A tyrosine on a strand of the target, Tc_p025, lay at the centre of this binding site, where the first and fourth helices of a 93-residue minibinder both leaned against it. Around it were other hydrophobic strand residues, bordered by highly charged loops. All structures and binding effects described here came from computation, and none was measured.

Target sequence: MPSSDFSVTPIRFGIVLPNRATPGSAAHDLFYEAGALPLVIAPGETVEVKTGLMVTTLPKDGFMSVHAKSGLFVKREINVKEMKFYLGEEVVVFLTNLNQERSYTLNPRDKMAQLICRPCDTEEEIFYLCKYGRETSNTKIDTILANERGTFGTTNCINPGTFGLVKHDRSTRSKNRLAEKALAGVIDSDYEDVLYLCYHRSANAPVSSNGARMFIYKYDQDVYLDGKKPSTVRSGGFGSTGFY

Starting binder sequence: GLTELQEFVLDNLIADAEEAGLPEEIEEALEEMKYGGLSFEEVAEIAESLIAQVREIREAATSNENRHNFREIITQLKFLLKVTKQSIAEEAQ

Predicted complex (target, then binder):
Amino acid sequence: MPSSDFSVTPIRFGIVLPNRATPGSAAHDLFYEAGALPLVIAPGETVEVKTGLMVTTLPKDGFMSVHAKSGLFVKREINVKEMKFYLGEEVVVFLTNLNQERSYTLNPRDKMAQLICRPCDTEEEIFYLCKYGRETSNTKIDTILANERGTFGTTNCINPGTFGLVKHDRSTRSKNRLAEKALAGVIDSDYEDVLYLCYHRSANAPVSSNGARMFIYKYDQDVYLDGKKPSTVRSGGFGSTGFY
Amino acid sequence: GLTELQEFVLDNLIADAEEAGLPEEIEEALEEMKYGGLSFEEVAEIAESLIAQVREIREAATSNENRHNFREIITQLKFLLKVTKQSIAEEAQ
């Protein structure tokens, strides 16, 4: 039975309603306005994009949070500032173009971020991912393979109705610069592959990173902000659900 | 000595506590757990005390961002407590 505990209301024409790509996706995709002009994000620039979606219904203690999409980060070098929104607030997205040479153009209806309906600010559990994968290169975005614990593959440690949020190691180096240049990855409960730690090459990501942390949070799996339950099943990661 | 996992957890706790702007006595207690040569029982006792203290600070906080950050610190402290208690139990076997 679809839940009405969370809702957003478009405040102008041309707003594309957020949707969940699969039944196991914790997040709804957020889209750039259908009626907007293309937005050019210069190398190194951060821009604020107002979604035109107002948070109109939340359960007690609930909120909505905005997150980066892994495919957009890895394939287009675009990061998104993690943010929380409460009743009566417009959802906004801060996009950073991490590429130092090329502009990124955000076109009408492009997926630019994702939104999670959070019934409470209480985490279920935390996992420490103490092993990191391959050394990153200074010249390109790389995927760092991190499978630190044989006892918790991704599919075994994230129960339905929860998601994992991967936060990079903050015990070394400039924490603020790393936060902008590392993906805080949303891991769905139906994700069946190896967990990746993703850094942009401009982070000078430490060869000796100690690992990462994965916080486990609840989301409301019965909420569909566009009123449509998806039938598509997961077929991989990093934009496998039709993004790039 | 602490296990490598406990040290990793404490390193992140110290960094997160500083970033969140928790009182310096919280950070000092975290550093005491890391460097003080404490027994697992002593580490567990301090972790329990810090959980209570950070909960109190969180209840008084007015910023949603601060309340979130303090919650994440509590979660990491609970993890530290859990693995420390496991080490205590393993030593007793």
């Amino acid at each position: 039975m679809p839940s009405s505990d969370f809702s957003v209301t478009p405040i102008r024409f041309g707003i594309v309603l957020p949707n969940r790509a699969t039944p196991g996706s914790a997040a709804h995709d957020l889209f750039y306005e259908a009626g907007a002009l293309p937005l050019v994000i210069a190398p190194g620039e951060t821009v604020e994009v107002k979604t035109g979606l107002m948070v109109t219904t939340l359960p007690k203690d609930g909120f909505m949070s905005v997150h980066a999409k892994s495919g957009l980060f890895v394939k287009r070098e675009i990061n998104v500032k993690e943010m929380k929104f409460y009743l009566g607030e417009e959802v906004v997205v801060f996009l950073t173009n991490l590429n130092q040479e090329r502009s990124y153009t955000l076109n009408p209806r492009d997926k630019m971020a994702q939104l999670i309906c959070r019934p409470c600010d209480t985490e279920e559990e935390i996992f420490y991912l103490c092993k990191y994968g391959r050394e990153t290169s200074n010249t390109k975005i790389d995927t760092i393979l991190a499978n630190e614990r044989g006892t918790f593959g991704t599919t075994n440690c994230i129960n339905p109705g929860t998601f994992g949020l991967v936060k990079h190691d903050r015990s070394t180096r400039s924490k603020n610069r790393l936060a902008e240049k590392a993906l805080a990855g949303v891991i769905d409960s139906d994700y069946e592959d190896v967990l990746y730690l993703c850094y942009h090459r401009s982070a000078n990501a430490p060869v000796s990173s100690n690992g990462a942390r994965m916080f486990i949070y609840k989301y409301d799996q019965d909420v569909y902000l566009d009123g449509k339950k998806p039938s598509t099943v997961r077929s991989g990661g990093f934009g496998s659900t039709g993004f790039y | 000595g602490l296990t490598e996992l406990q040290e990793f957890v404490l390193d992140n706790l110290i960094a997160d506590a500083e970033e969140a702007g928790l009182p310096e006595e919280i950070e000092e207690a975290l550093e005491e757990m890391k460097y003080g040569g404490l027994s697992f029982e002593e580490v567990a006792e301090i972790a329990e005390s810090l959980i209570a203290q950070v909960r109190e600070i969180r209840e008084a906080a007015t910023s949603n961002e601060n309340r979130h950050n303090f919650r994440e610190i509590i979660t990491q402290l609970k993890f530290l407590l859990k693995v420390t208690k496991q080490s205590i139990a393993e030593e007793a076997q």

That tyrosine, Tyr128, was surrounded by binder Leu5, Phe8 and Val9 from helix 1 and by Gln76 and Phe79 from helix 4. Helix 1 ran on beside the target loop holding Asp169 and Arg170, while helix 4 crossed target Ile126, Phe215 and Tyr217. Each trial applied replacements to the running best, at first the starting design, and was judged against it.

Trial 1 made His68→Phe in binder helix 4, which was predicted to improve binding. The histidine had hydrogen-bonded to target Lys84 and rested against Lys84 and Tyr217. Phenylalanine gave up the hydrogen bond, kept both neighbours and also reached target Phe63, suggesting that a nonpolar ring suited this aromatic patch. Elsewhere, binder Glu65 and Arg71 gained salt bridges to target Lys84 and Glu124 respectively, while binder Thr75 let go of target Glu123. Phe68 was carried forward.

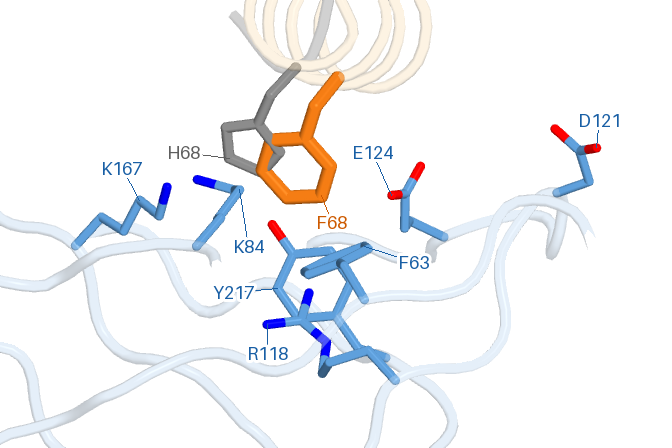
His68→Phe near target Phe63, Lys84 and Tyr217, with the old side chain gray, the new one orange and target residues blue. Throughout, dashed lines are the polar contacts of just the one model drawn; some don't hold up in repeat predictions, and the text doesn't count them.

In trial 2, Ala15→Glu in helix 1 scored far below the running best. The alanine's methyl group had lain against target Arg170. A glutamate might seem a natural partner for arginine, but the variant could not be placed reliably on the target. Perhaps there was too little room beside the loop for a longer, charged side chain. Ala15 stayed.

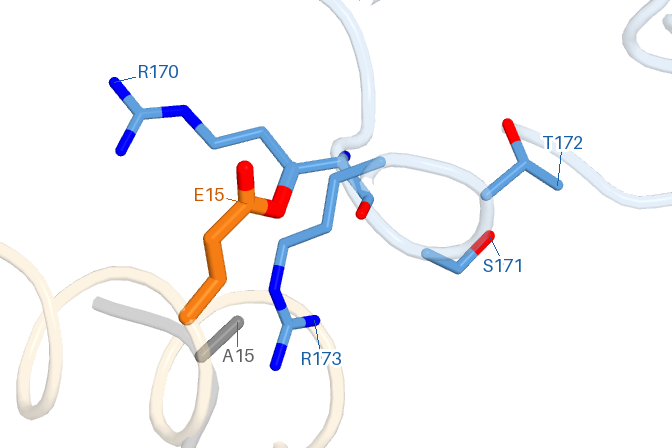
Ala15→Glu beside target Arg170, Ser171, Thr172 and Arg173.

Trial 3 combined Asn64→Pro and Gln76→Asn, both in helix 4, and the pair was expected to reduce affinity greatly. Asn64 had touched target Tyr86. Gln76 had lain across target Ile126 and Phe215 while hydrogen-bonding to Tyr128 and Arg213. Proline can disturb a helix and asparagine shortens an amide's reach, but no dependable complex emerged, and this trial could not separate the two effects. Neither was kept.

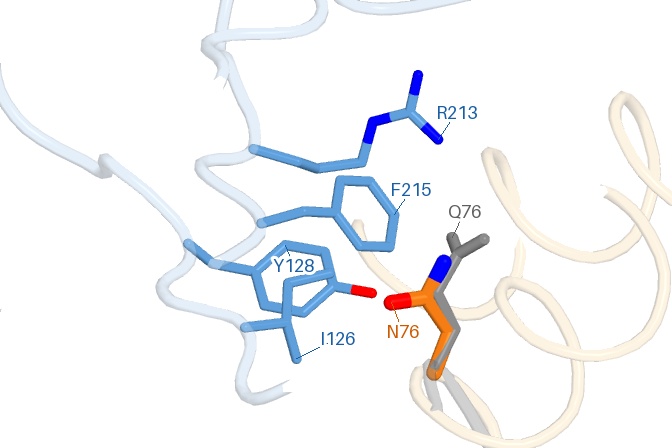
Gln76→Asn laid onto the earlier design's pose, among target Ile126, Tyr128, Arg213 and Phe215.

Trial 4 made Gln76→Asn alone, and the variant was far inferior by the score. Its binding arrangement was again uncertain. Removing one methylene was therefore enough for a large loss without the proline, probably because the shorter side chain could not span the hydrophobic surface and still reach polar partners. Gln76 was retained.

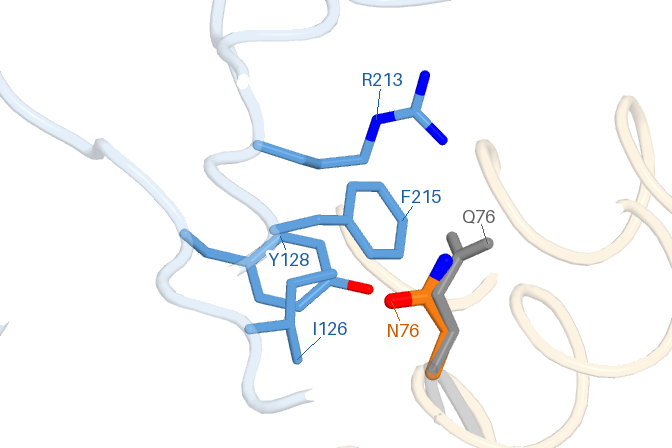
Gln76→Asn superposed on the earlier pose, with target Ile126, Tyr128, Arg213 and Phe215.

With Phe8→Arg in helix 1 and Arg71→Lys in helix 4, the design of trial 5 was predicted to bind much more tightly. Phe8 had simply packed against target Tyr128, Asp169 and Gly211. Arginine stayed against Tyr128, formed a salt bridge with Asp169 and hydrogen-bonded to the backbone of Leu129 and Ala212, apparently satisfying polar groups that a phenyl ring could not. Lys71 kept its predecessor's contacts with target Asp121 and Glu123 and the hydrogen bond to the Thr122 backbone, but not the salt bridge to Glu124.

Target Tyr128 also exchanged its hydrogen bond with binder Gln76 for one with Asn12 and regained contact with Leu5, while binder Glu65 lost its salt bridge. The new contacts made Arg8 a plausible source of the gain, although neither replacement was isolated. Both entered the running best.

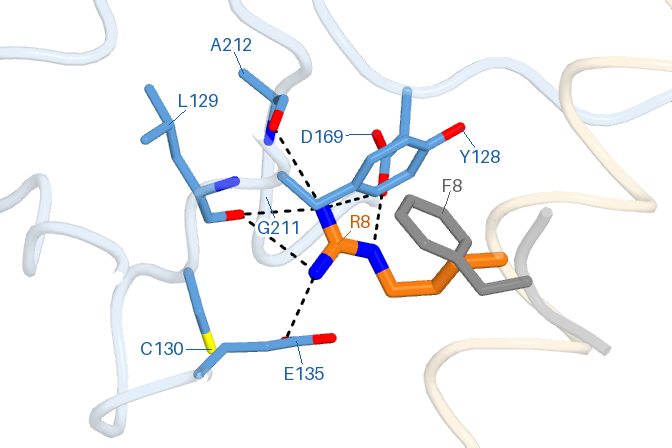
Phe8→Arg among target Tyr128, Leu129, Asp169 and Ala212.

Trial 6 paired Phe68→Asp with Thr75→Ala in helix 4 and was predicted to impair binding. Aspartate formed a salt bridge with target Lys84 and still touched Phe63, but no longer reached Tyr217. Alanine preserved the threonine's contact with target Ile126. The new charge pair may have been a poor exchange for aromatic packing, though the smaller residue at 75 could also have contributed. Both were discarded.

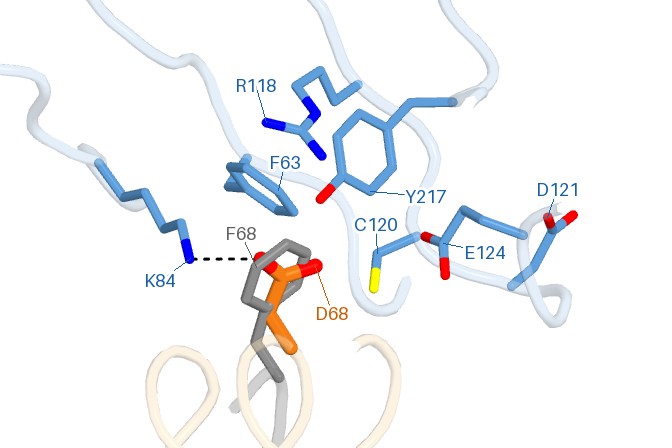
Phe68→Asp beside target Phe63, Lys84 and Tyr217.

Asn12→Trp and Glu72→Leu, made together in trial 7, scored far below the running best. In helix 1, Asn12 had hydrogen-bonded to target Tyr128, Asp169 and the Arg170 backbone. In helix 4, Glu72 had paired with target Lys167, hydrogen-bonded to Tyr217 and leaned on Phe215. Neither a bulky indole nor a leucine seemed able to reproduce those polar networks, but without a trustworthy model the loss could not be apportioned. The running best stood.

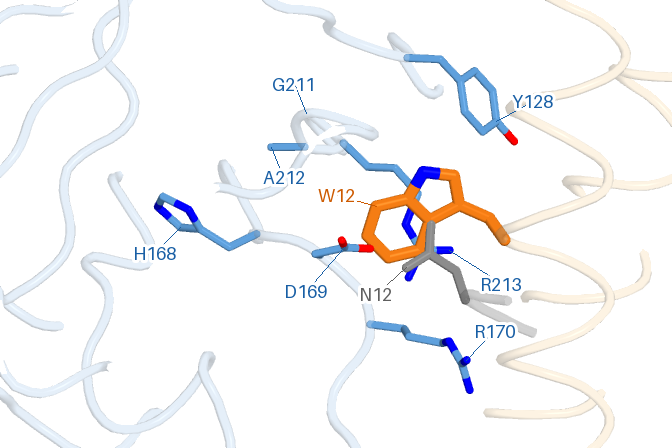
Asn12→Trp near target Tyr128, Asp169, Arg170 and Arg213.

Trial 8 introduced Lys71→Leu, which was expected to reduce affinity sharply. Lysine had lain along the acidic target loop from Asp121 to Glu124, donating a hydrogen bond to its backbone. Leucine offered neither a positive charge nor a side-chain donor, a likely reason that no convincing complex was found. Lys71 remained.

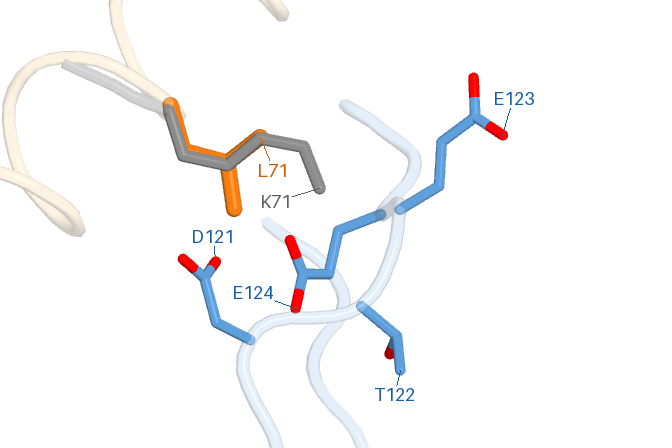
Lys71→Leu laid onto the earlier pose, beside target Asp121, Thr122, Glu123 and Glu124.

In trial 9, Asn12→Val and Asp16→Gln in helix 1 gave a design predicted to bind far more weakly. Asp16 had formed salt bridges with target Arg170 and Arg213. Glutamine removed that charge, and valine removed the hydrogen-bonding amide one helical turn away. Either could have explained the result, and the variant's placement was too doubtful to decide between them. Neither was adopted.

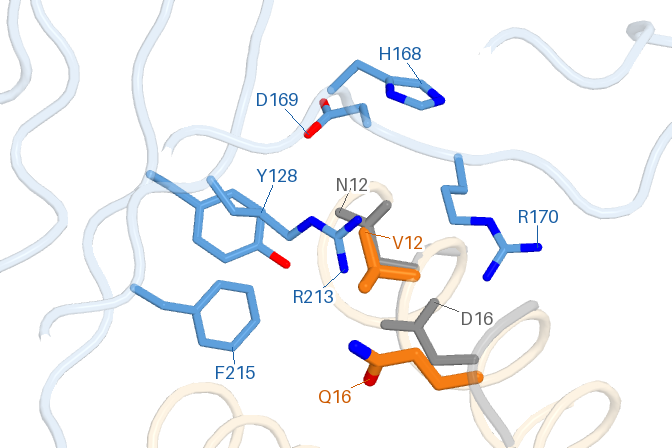
Asn12→Val and Asp16→Gln superposed on the earlier pose, near target Tyr128, Asp169, Arg170 and Arg213.

Glu19→Ala, further along helix 1, left the design of trial 10 far inferior by the score. The glutamate had joined Asp16 in pairing with target Arg170. Without it the binder had no well-defined position, which suggested that this salt bridge mattered despite lying toward the edge of the interface. Glu19 was kept.

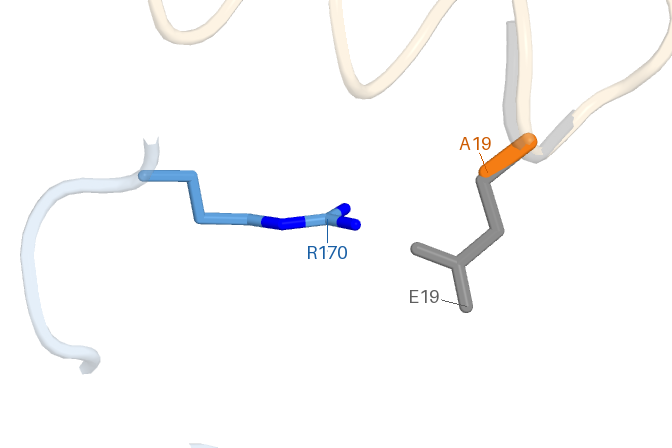
Glu19→Ala laid onto the earlier pose, opposite target Arg170.

Trial 11 tested Asn12→Arg, and it was predicted to impair binding severely. The compact asparagine had fitted against target Asp169 and Arg213. Arginine might in principle have paired with the aspartate, but it was much longer and brought positive charge close to target Arg170 and Arg213. Crowding or repulsion was plausible, though no reliable structure showed either. Asn12 stayed.

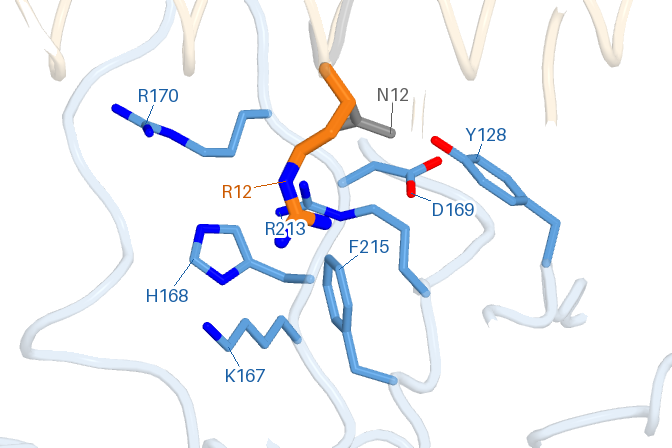
Asn12→Arg overlaid on the earlier pose, among target Tyr128, Asp169, Arg170 and Arg213.

The replacement in trial 12, Arg8→Tyr, scored far below the running best. Tyrosine could offer packing and a hydroxyl group, but no charge to replace arginine's salt bridge with target Asp169. That loss may have been responsible, although the complex was too uncertain for new contacts to be read. Arg8 was retained.

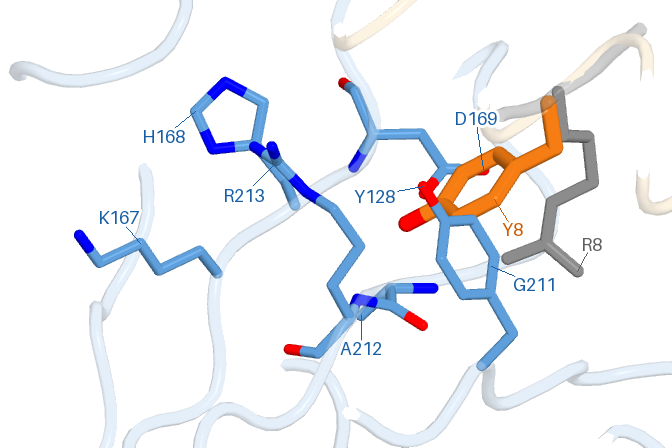
Arg8→Tyr laid onto the earlier pose, near target Tyr128, Asp169 and Ala212.

Trial 13 combined Arg8→Tyr with Asn12→His and was expected to reduce affinity greatly. Here the binder settled in a shifted position. Tyr8 kept the contact with target Tyr128 and the backbone hydrogen bonds to Leu129 and Ala212, but lacked the salt bridge. His12 held on to target Asp169 while losing Tyr128, Arg170 and Arg213. Binder Ala15 also left Arg170, and Lys71 lost its backbone hydrogen bond. New packing of binder Thr75 against target Glu123 and Phe215 evidently did not compensate, and the pair was dropped.

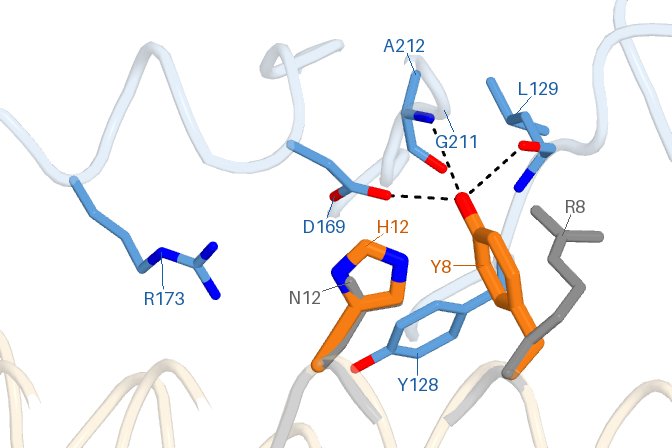
Arg8→Tyr and Asn12→His, with the old binder laid onto the new pose, near target Tyr128, Leu129, Asp169 and Ala212.

After Phe79→Leu in helix 4, the binder of trial 14 was predicted to bind much more weakly. The phenyl ring had covered both Ile126 and Tyr128 on the target strand, whereas leucine reached only Tyr128. The hydrogen bond from binder Lys71 to target Thr122 disappeared too. Hydrophobic character alone seemed insufficient here without the breadth of the ring, and Phe79 remained.

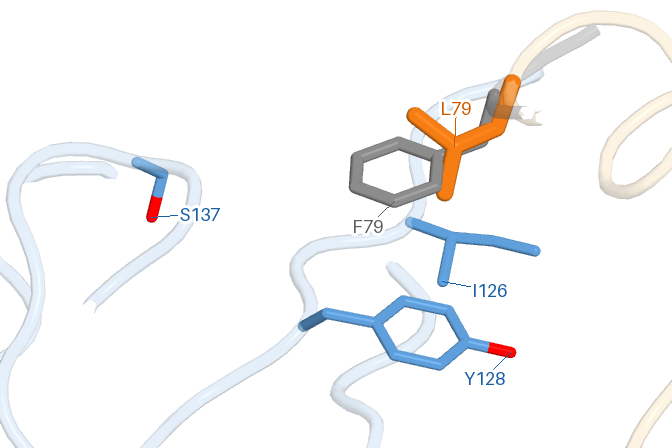
Phe79→Leu beside target Ile126, Tyr128 and Ser137.

Trial 15 made Glu19→Trp, which was far inferior by the score. Tryptophan can stack against arginine, yet no credible arrangement arose to replace the salt bridge with target Arg170. Since a small and a large neutral residue had both fared badly, the missing negative charge was the simplest shared explanation. The running best was unchanged.

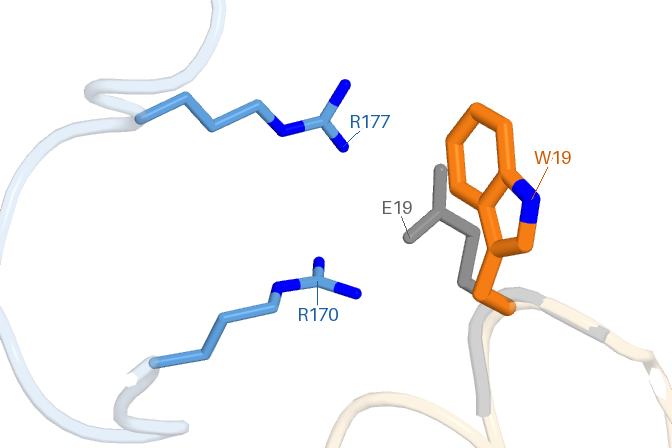
Glu19→Trp superposed on the earlier pose, near target Arg170 and Arg177.

In trial 16, Lys71→Tyr was predicted to impair binding heavily. A rigid, neutral ring replaced the flexible amine beside target Asp121, Thr122 and Glu123, and the binding mode was left unresolved. Together with the leucine result, this suggested that the acidic loop preferred a positive partner. Lysine was kept.

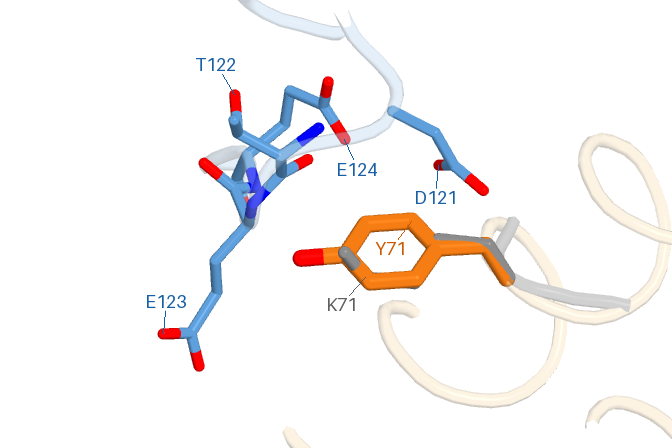
Lys71→Tyr laid onto the earlier pose, beside target Asp121, Thr122, Glu123 and Glu124.

Trial 17 joined Leu5→Met in helix 1 with Phe68→Glu in helix 4, and scored far below the running best. Methionine touched target Tyr128 as leucine had. Glutamate formed a salt bridge with target Lys84 but lost both Phe63 and Tyr217. Among other rearrangements, binder Lys71 lost its hydrogen bond to target Thr122, and binder Lys78 its salt bridge to target Glu123. As in trial 6, lost aromatic packing was a reasonable explanation, but a second replacement prevented firm attribution. Neither was carried forward.

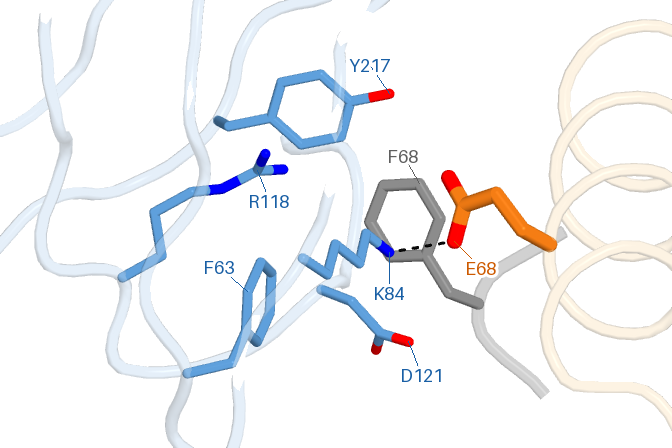
Phe68→Glu among target Phe63, Lys84 and Tyr217.

The best design overall was that of trial 5, which carried Phe8→Arg, His68→Phe and Arg71→Lys. It was predicted to bind far more tightly than the starting design, and its interface was modelled with confidence.

Final binder sequence: GLTELQERVLDNLIADAEEAGLPEEIEEALEEMKYGGLSFEEVAEIAESLIAQVREIREAATSNENRFNFKEIITQLKFLLKVTKQSIAEEAQ

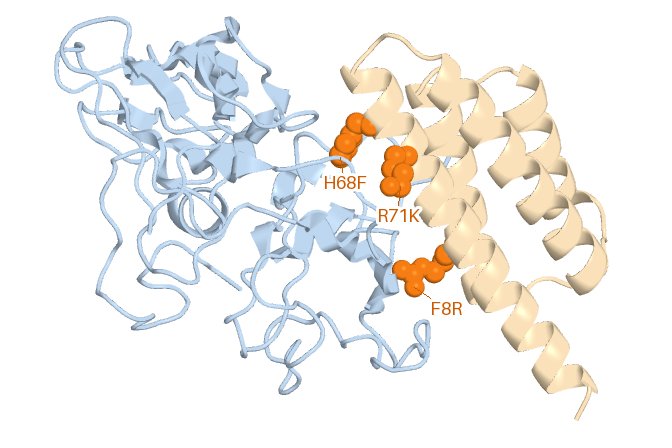
The whole final complex, with the target pale blue, the binder pale orange and the side chains that differ from the start as orange spheres.

Taken together, the predictions favored a binder that covered the target's hydrophobic strand residues and matched the charge of each neighbouring loop. On helix 1, that meant arginine at 8 against target Tyr128 and Asp169, a compact hydrogen-bonding asparagine at 12, a small alanine at 15, and glutamate at 19 facing target Arg170. Binder Asp16 shared that arginine, although it was never tested alone. On helix 4, they favored phenylalanine at 68 for target Phe63 and Tyr217, a positive side chain at 71 for the acidic loop, the full length of glutamine at 76, and phenylalanine at 79 across target Ile126 and Tyr128. Binder Glu72, paired with target Lys167, was likewise tested only in combination.

The predictions argued against shrinking binder positions 76 or 79, enlarging 12, placing glutamate at 15, or removing the charge at 8, 19 or 71. Designs with an acid at 68 also scored below the running best despite their new salt bridge, so an available charge partner was not in itself a reason to give up a well-placed ring.